Interviewer: What chemical problem does this site pose for a binder?

Designer: The target is a transmembrane protein, possibly just one domain of it, and the site is mostly helical. Alanines and leucines lie among threonines, glutamines and charged residues, so a binder has to cover nonpolar surface while accommodating polar groups that would otherwise face water. All the structures and binding effects we discuss are computed, not measured.

Interviewer: The target sequence is: MLAFWFGPPGSAAETAARQRKLWFGKTPENDVAVSERFGQTLEQAAHGALDAWAKTPRGRLALVIVLDQFPHHVYRGRREAFACDAQALTLSLAAIATGEDRELAPLERVFLYLPLEHAESLAVQEQAVSLFETLAGEAAPPERAVFDDFLNYARRHRDVVARFGRFPHRNAILGRASSPAEIEFLKQPGSGF

The starting design, a 63-residue minibinder, is: NELQKLFISLYFFFLSARKKKKRNKDLIISEVKRIADSYDLSDENDKAFFERQIKIFLELYFQ

Co-folded model of the target and the binder:
């Protein structure tokens, strides 16, 4: 699973450039590839069959990616896309609280921290921004630009939760009524990230 | 979601405990139980997940 997500070893910049289409390309081809290869893995993880992966830093990272990223490929546009968010967040918070996250490479830490960025909690969002600031601050040029991009994305998420207490782009999928302010926000390009 | 709220509360508890250098195992386990008891994990999957993950977490934290 980690070899699929990160590809061959390389610099953070090389890896990000190569894997960008998989990570951020919302294409039917990516959704089919993840669903066919890891659909059963996601079901096993969601039901606790893979919880023992959390006993090692990289095993925990693998489980976090499965629970945080893969539901959006398997269940695109459906409420099930968010069903594993609490489990993914739990695993990420545990790694941060024990310092286990520091045993991962910087680019691996990005994906370990993403569940915090997905939480509808301002306190957790501020933790996410602080962690991405640390990643960017620790990175040397030329790789810092990669982490600055992730930090900017984290700040955008924090700003939305600071304003609304939640992510308005999830309202329709989750059957939540949008406020008038959220309706106006949803008209903007990029409101759904 | 009660599971998410529980782990967010535990996370900030552990951050505070580390900052204050509080490492007493019996006291920390007692506080984890007290915090967990304040949440209603009526979903059996969430309850099972919490019990498995908190055990792994505590083993790593006190390692």
């Amino acid at each position: 699973m980690l070899a699929f997500w990160f590809g061959p070893p390389g610099s953070a910049a090389e890896t990000a450039a190569r894997q960008r289409k998989l990570w951020f390309g919302k294409t039917p081809e990516n959704d089919v590839a993840v669903s066919e290869r890891f659909g059963q893995t996601l079901e096993q993880a969601a039901h606790g069959a893979l919880d023992a992966w959390a006993k090692t830093p990289r095993g925990r990272l693998a489980l976090v990616i499965v629970l945080d990223q893969f539901p959006h490929h398997v269940y695109r546009g459906r409420r099930e896309a968010f069903a594993c968010d609490a489990q993914a967040l739990t695993l990420s918070l545990a790694a941060i609280a024990t310092g286990e996250d520091r045993e991962l490479a910087p680019l691996e830490r990005v994906f370990l921290y993403l569940p915090l960025e997905h939480a509808e909690s301002l306190a957790v969002q501020e933790q996410a921004v602080s962690l991405f600031e640390t990643l960017a601050g620790e990175a040397a040029p030329p790789e810092r630009a990669v982490f600055d991009d992730f930090l900017n994305y984290a700040r955008r998420h924090r700003d939305v939760v600071a304003r609304f207490g939640r992510f308005p782009h999830r309202n329709a999928i989750l059957g939540r009524a949008s406020s008038p302010a959220e309706i106006e926000f949803l008209k903007q390009p990029g409101s759904g990230f | 979601n009660e599971l998410q709220k529980l782990f967010i509360s535990l996370y900030f508890f552990f951050l505070s405990a580390r900052k204050k250098k509080k490492r007493n195992k019996d006291l920390i386990i007692s506080e984890v139980k007290r915090i967990a008891d304040s949440y209603d994990l009526s979903d059996e999957n969430d309850k099972a997940f919490f019990e498995r993950q908190i055990k792994i977490f505590l083993e790593l934290y006190f390692q």

Each candidate is compared with the baseline, the best design so far. What happens with glutamine in place of Phe12 and tyrosine in place of Arg18, both in the binder's first helix?

Designer: That candidate ranks far lower. In the baseline, Phe12 rests against the target's Ala123 and Gln127, while Arg18 hydrogen-bonds to the target backbone at Ala97. The candidate has no reliable predicted placement. Losing either interaction could matter, but their effects cannot be separated.

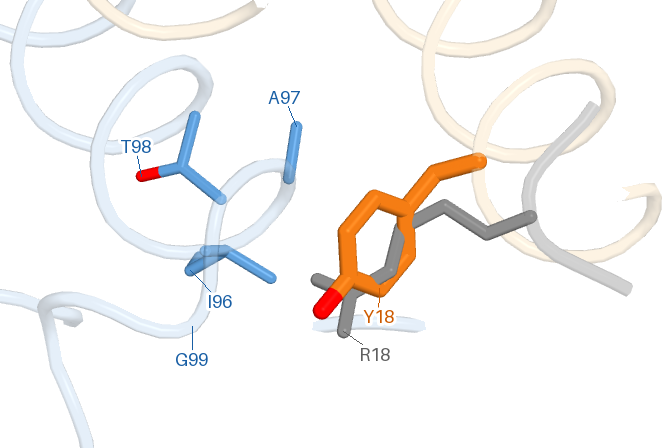
Tyrosine in place of Arg18 near target Ile96, Ala97, Thr98 and Gly99, with the old side chain gray, the new one orange and target residues blue. Each close-up shows one of several predicted models, with close polar atoms joined by dashes; the discussion ignores those that don't recur across predictions.

Interviewer: In the same helix, what about leucine in place of Tyr11 with glutamine in place of Phe14?

Designer: The pair is predicted to be very harmful. Tyr11 lies against the target's Leu93, Ile96 and Gln127 and hydrogen-bonds to that glutamine, whereas Phe14 only grazes target Ala97. No trustworthy pose emerges afterward. I suspect the tyrosine is the greater loss, since leucine has neither its ring nor its hydroxyl.

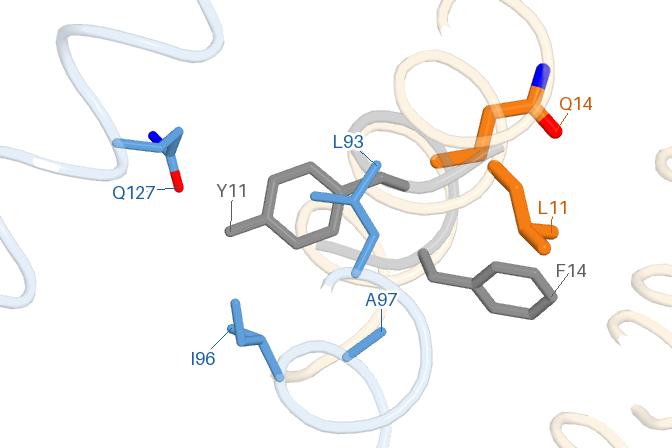
Leucine in place of Tyr11 and glutamine in place of Phe14, overlaid on the baseline pose beside target Leu93, Ile96, Ala97 and Gln127.

Interviewer: And isoleucine in place of Gln4, near the start of that helix?

Designer: It ranks higher and becomes the baseline. Both side chains touch the target's Ala86 and Leu89, and isoleucine plausibly suits those nonpolar neighbors better than an amide does. Elsewhere, binder Arg18 gains a hydrogen bond to the target backbone at Thr98, and binder Gln53 switches its hydrogen bond from target Asp51 to Thr90, so the benefit may not be purely local.

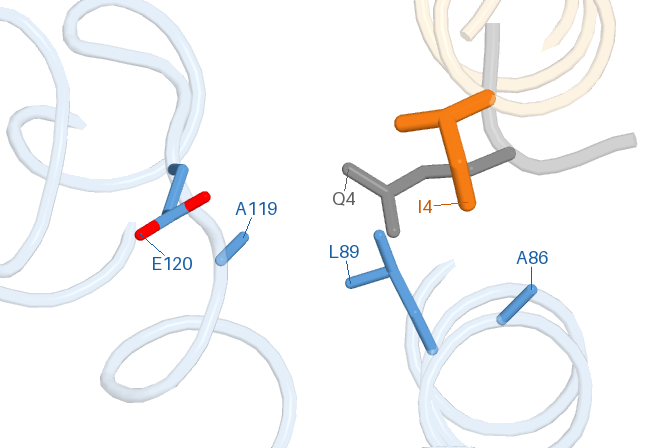
Isoleucine in place of Gln4, with target Ala86, Leu89, Ala119 and Glu120.

Interviewer: How does histidine in place of Gln53 fare, in the binder's third helix?

Designer: This mutation is predicted to be helpful, and it is carried forward. Glutamine both touches and hydrogen-bonds to target Thr90; histidine keeps the contact without the bond. A compact ring may fit better there, though the contacts alone do not explain the gain.

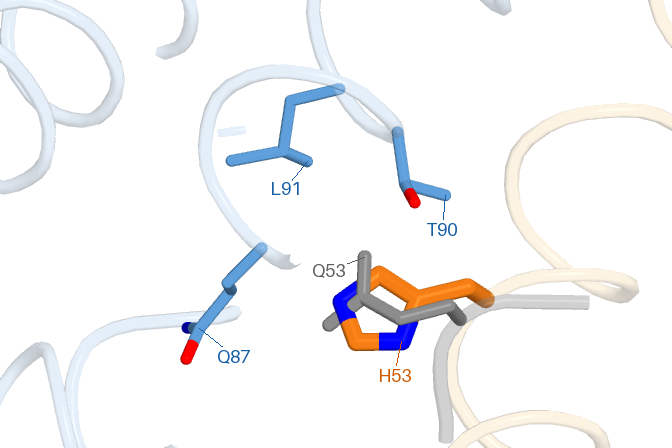
Histidine in place of Gln53, with target Gln87, Thr90 and Leu91.

Interviewer: What about methionine in place of Tyr11, together with threonine in place of Phe12?

Designer: The candidate ranks much lower. Methionine reaches the target's Leu93, Ala94 and Ala97, but gives up Ile96 and the hydrogen bond to Gln127. Threonine makes no lasting contact where phenylalanine meets target Ala123 and Gln127, and the binder shifts. The two aromatic residues seem to secure the area around Gln127, although neither mutation can be blamed alone.

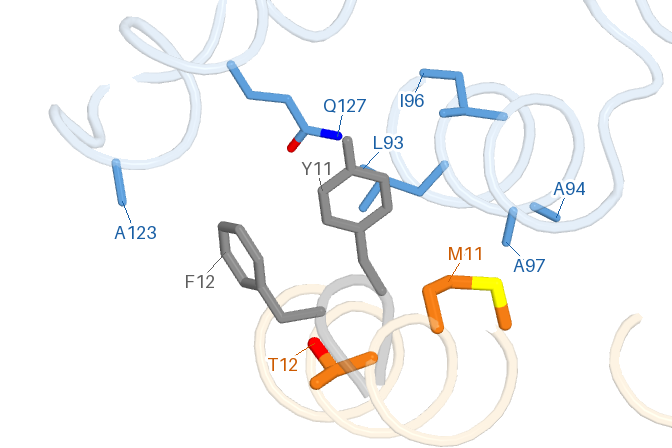
Methionine in place of Tyr11 and threonine in place of Phe12, with target Leu93, Ala94, Ile96, Ala97, Ala123 and Gln127.

Interviewer: Back in the third helix, what does arginine in place of Phe49 do?

Designer: It is predicted to be strongly harmful. The phenylalanine covers the target's Ala86, Gln87 and Thr90, and with arginine the binder cannot be placed with confidence. A flexible, charged side chain is probably a poor substitute for a flat nonpolar ring on this uncharged patch.

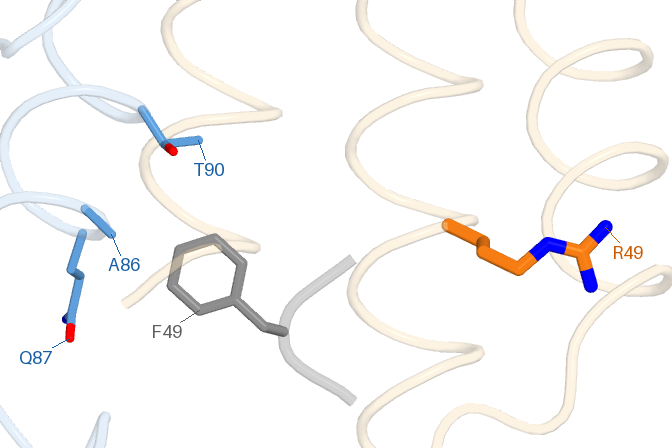
Arginine in place of Phe49, overlaid on the baseline pose beside target Ala86, Gln87 and Thr90.

Interviewer: Suppose the binder has glycine in place of Asp43, in a loop, and tryptophan in place of Phe57, in the third helix.

Designer: Together they rank higher, and both enter the baseline. Position 43 has no persistent target contact either way. Tryptophan keeps phenylalanine's contacts with target Leu93 and Ala94, adds Thr90, and hydrogen-bonds to that threonine's backbone. Binder Arg52 and His53 also gain hydrogen bonds, to target Gln87 and Thr90 respectively. The larger ring with its NH donor is the likelier cause, but the glycine may contribute.

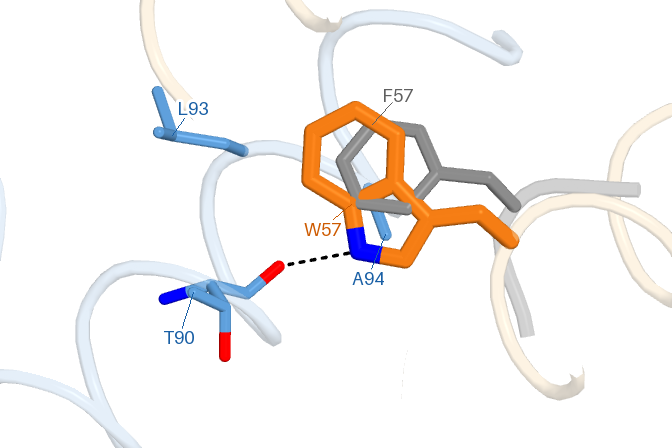
Tryptophan in place of Phe57, with target Thr90, Leu93 and Ala94.

Interviewer: What follows from histidine in place of both Tyr11 and Trp57?

Designer: That combination ranks far lower. Tyr11 spans the target's Leu93, Ile96, Ala97 and Gln127, and Trp57 covers its Thr90, Leu93 and Ala94, each making a hydrogen bond. The new pose is too uncertain to interpret. Histidine can also form hydrogen bonds, but may be too small and polar at one or both positions.

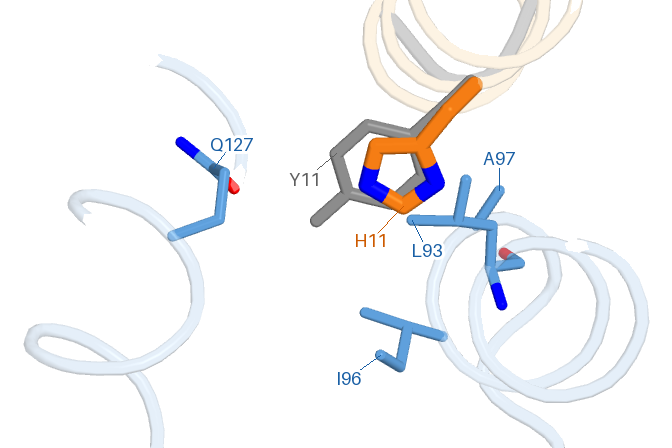
Histidine in place of Tyr11, overlaid on the baseline pose beside target Leu93, Ile96, Ala97 and Gln127.

Interviewer: And lysine in place of Leu15, in the first helix?

Designer: It is predicted to be harmless, with no real gain, so leucine stays. Lysine preserves the contact with target Ala97 and adds a hydrogen bond to Gln127. That bond may do little more than replace one with water.

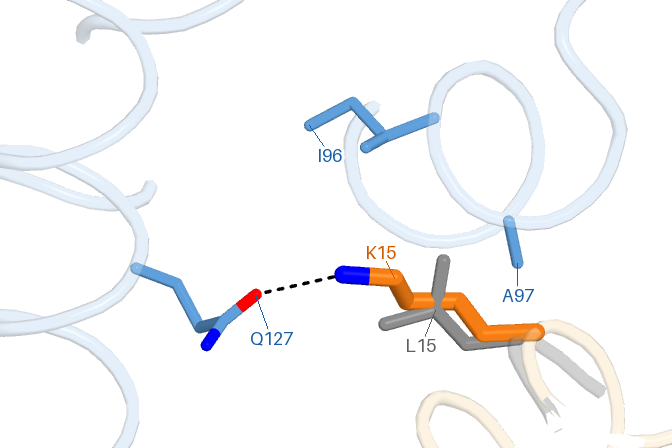
Lysine in place of Leu15, with target Ile96, Ala97 and Gln127.

Interviewer: What about lysine in place of Gln63, at the binder's C-terminus?

Designer: The ranking is about the same, and the baseline stands. A hydrogen bond to target Glu100 becomes a salt bridge. At a chain end, mobility and water may blunt any advantage from pairing charges.

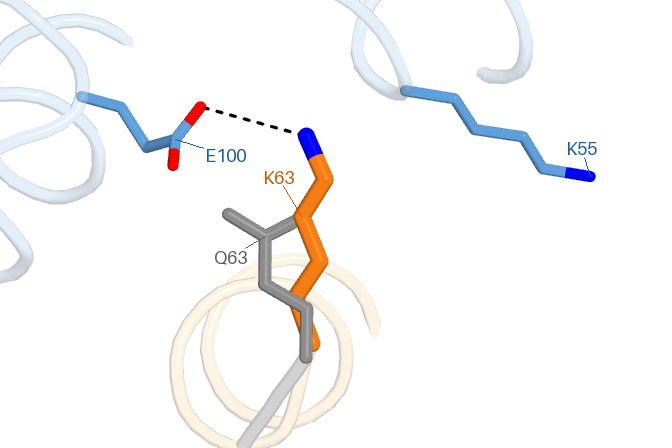
Lysine in place of Gln63, with target Lys55 and Glu100.

Interviewer: How does proline in place of His53 compare?

Designer: It ranks much lower. Proline touches target Thr90 but cannot supply histidine's hydrogen bond to it. Binder Phe49 also loses that threonine, and binder Arg52 loses its bond to target Gln87. Since histidine ranks well even before its own bond appears, the likelier problem is that proline, lacking a backbone NH, disturbs the third helix.

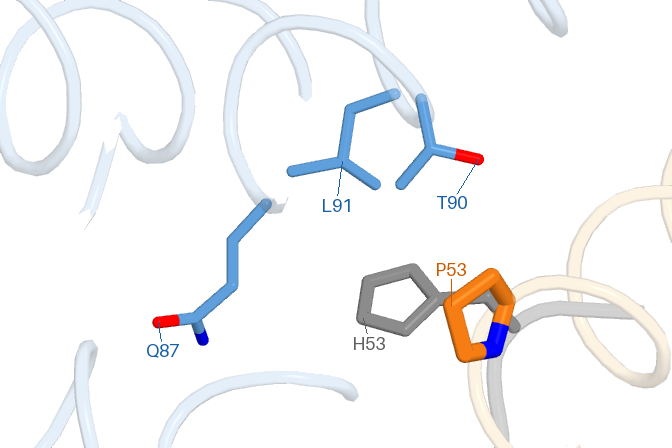
Proline in place of His53, with target Gln87, Thr90 and Leu91.

Interviewer: In the second helix, what does asparagine in place of Asp26 do?

Designer: This mutation is predicted to be neutral and is not kept. Neither residue has a stable contact with the target, which probably explains why removing the charge matters little.

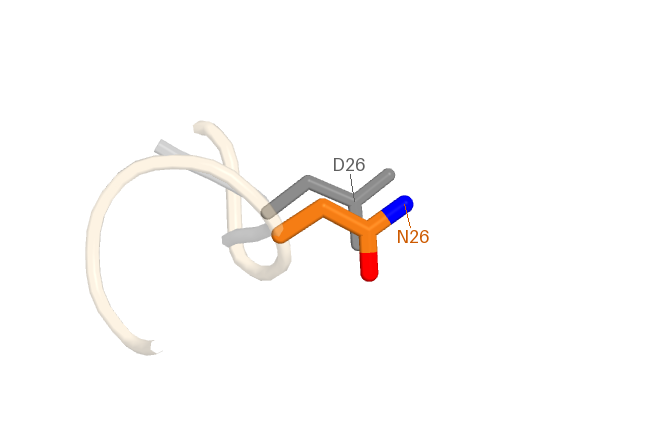
Asparagine in place of Asp26, with no target residue close enough to draw.

Interviewer: What about tyrosine in place of Phe7, in the first helix, plus histidine in place of Gln63?

Designer: The pair ranks lower. Tyrosine sits against target Thr90 as phenylalanine does, while histidine loses the hydrogen bond to target Glu100 and finds no steady partner. The cost could come from that loss, from fitting an extra hydroxyl into the interface, or both.

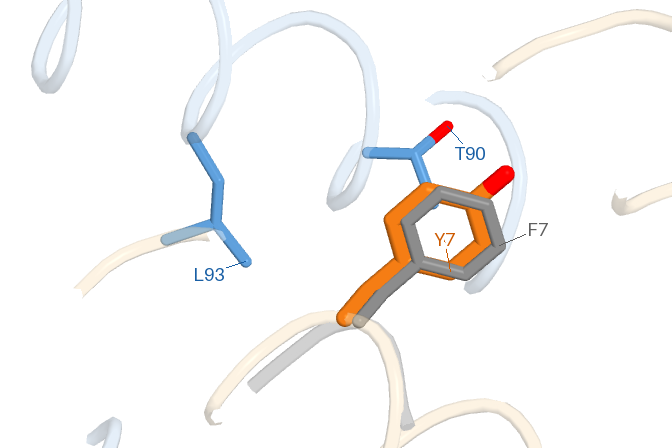
Tyrosine in place of Phe7, with target Thr90 and Leu93.

Interviewer: And methionine in place of Phe7, by itself?

Designer: It is predicted to be harmful. Contact with target Thr90 survives, but binder His53 loses its hydrogen bond there, and binder Ile4 and Ile56 part from target Leu89 and Leu91 respectively. The rigid phenyl ring may support the surrounding interface better than a flexible chain.

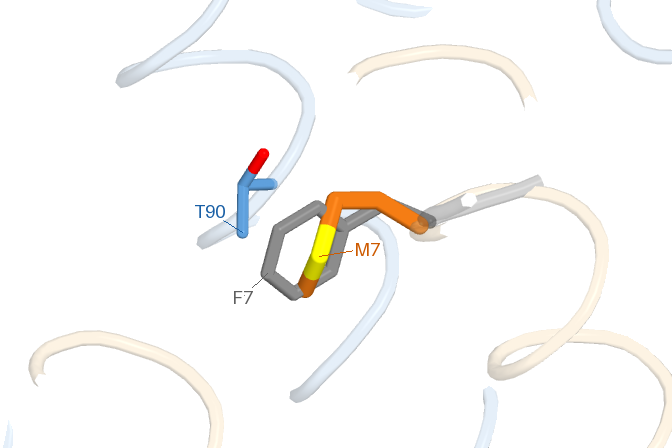
Methionine in place of Phe7, with target Thr90.

Interviewer: What happens with tyrosine in place of Ile56, in the third helix?

Designer: This candidate ranks far lower. Isoleucine nestles against target Leu91, whereas the tyrosine version has no dependable docking arrangement. A long ring with a polar tip may not fit the space that a compact hydrocarbon fills.

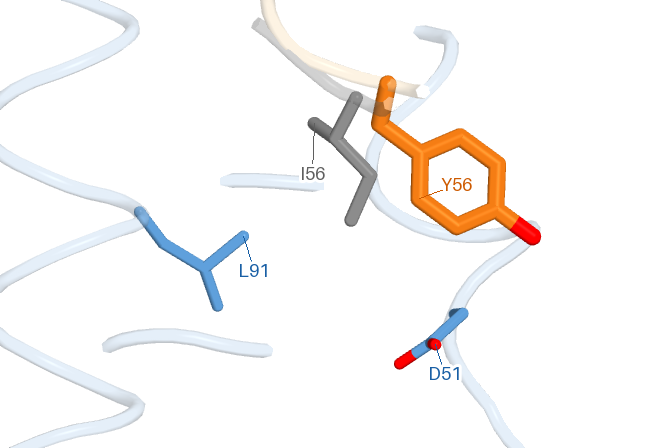
Tyrosine in place of Ile56, overlaid on the baseline pose beside target Asp51 and Leu91.

Interviewer: One helical turn away, what about leucine in place of Arg52?

Designer: The prediction is that it is harmful. Arginine forms a salt bridge with target Asp51 and a hydrogen bond with Gln87. Leucine's side chain can make neither, and it merely brushes target Leu174 in a different pose. Those polar interactions therefore seem to help orient the binder.

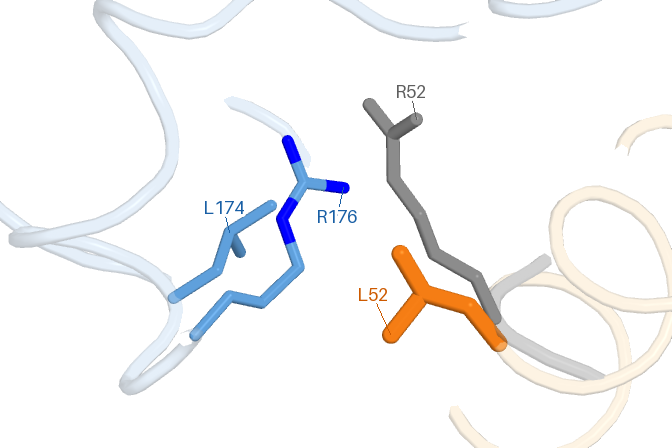
Leucine in place of Arg52, with the old binder overlaid on the new pose beside target Leu174 and Arg176.

Interviewer: And glutamine in place of Phe49?

Designer: It ranks much lower. The ring that lies across target Ala86, Gln87 and Thr90 is gone, and no convincing pose remains. Neutral glutamine fares as poorly as arginine, suggesting that losing the nonpolar ring matters more than adding charge.

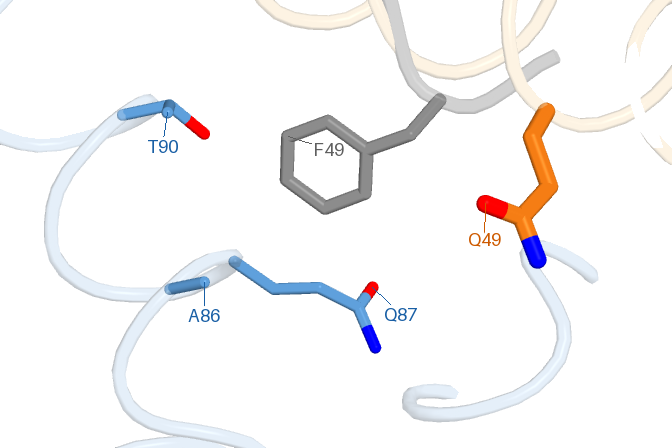
Glutamine in place of Phe49, overlaid on the baseline pose beside target Ala86, Gln87 and Thr90.

Interviewer: Which design ranks highest overall?

Designer: The one with isoleucine in place of Gln4, glycine in place of Asp43, histidine in place of Gln53 and tryptophan in place of Phe57. It ranks far higher than the start, and its interface is predicted with confidence.

Its sequence is: NELIKLFISLYFFFLSARKKKKRNKDLIISEVKRIADSYDLSGENDKAFFERHIKIWLELYFQ

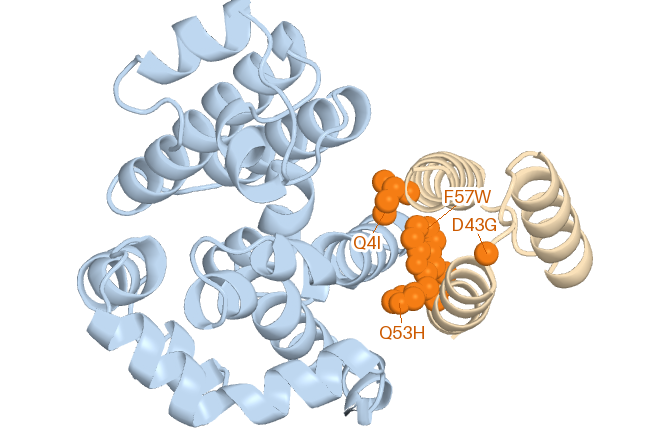
The final complex, with the target pale blue, the binder pale orange and side chains that differ from the start as orange spheres.

Interviewer: So what does this target want from a binder?

Designer: The predictions favor nonpolar and aromatic side chains from the binder's first and third helices, laid along the target from Ala86 to Thr98. On the binder, that means isoleucine at positions 4 and 56, phenylalanine at 7 and 49, and histidine at 53. Large rings that also hydrogen-bond appear to suit positions 11 and 57, with tyrosine reaching target Gln127 and tryptophan the backbone of target Thr90. The evidence for those two, and for keeping binder Phe12, comes only from paired mutations. Arginine is favored at binder position 52, opposite target Asp51 and Gln87.

Binder positions 15 and 63 tolerate lysine, and 26 tolerates asparagine, without predicted benefit, so a new hydrogen bond or salt bridge is not automatically a gain. The predictions argue against polar replacements at 49, a flexible methionine at 7, a bulky tyrosine at 56, proline at 53, and giving up the charged partner for the target's Asp51.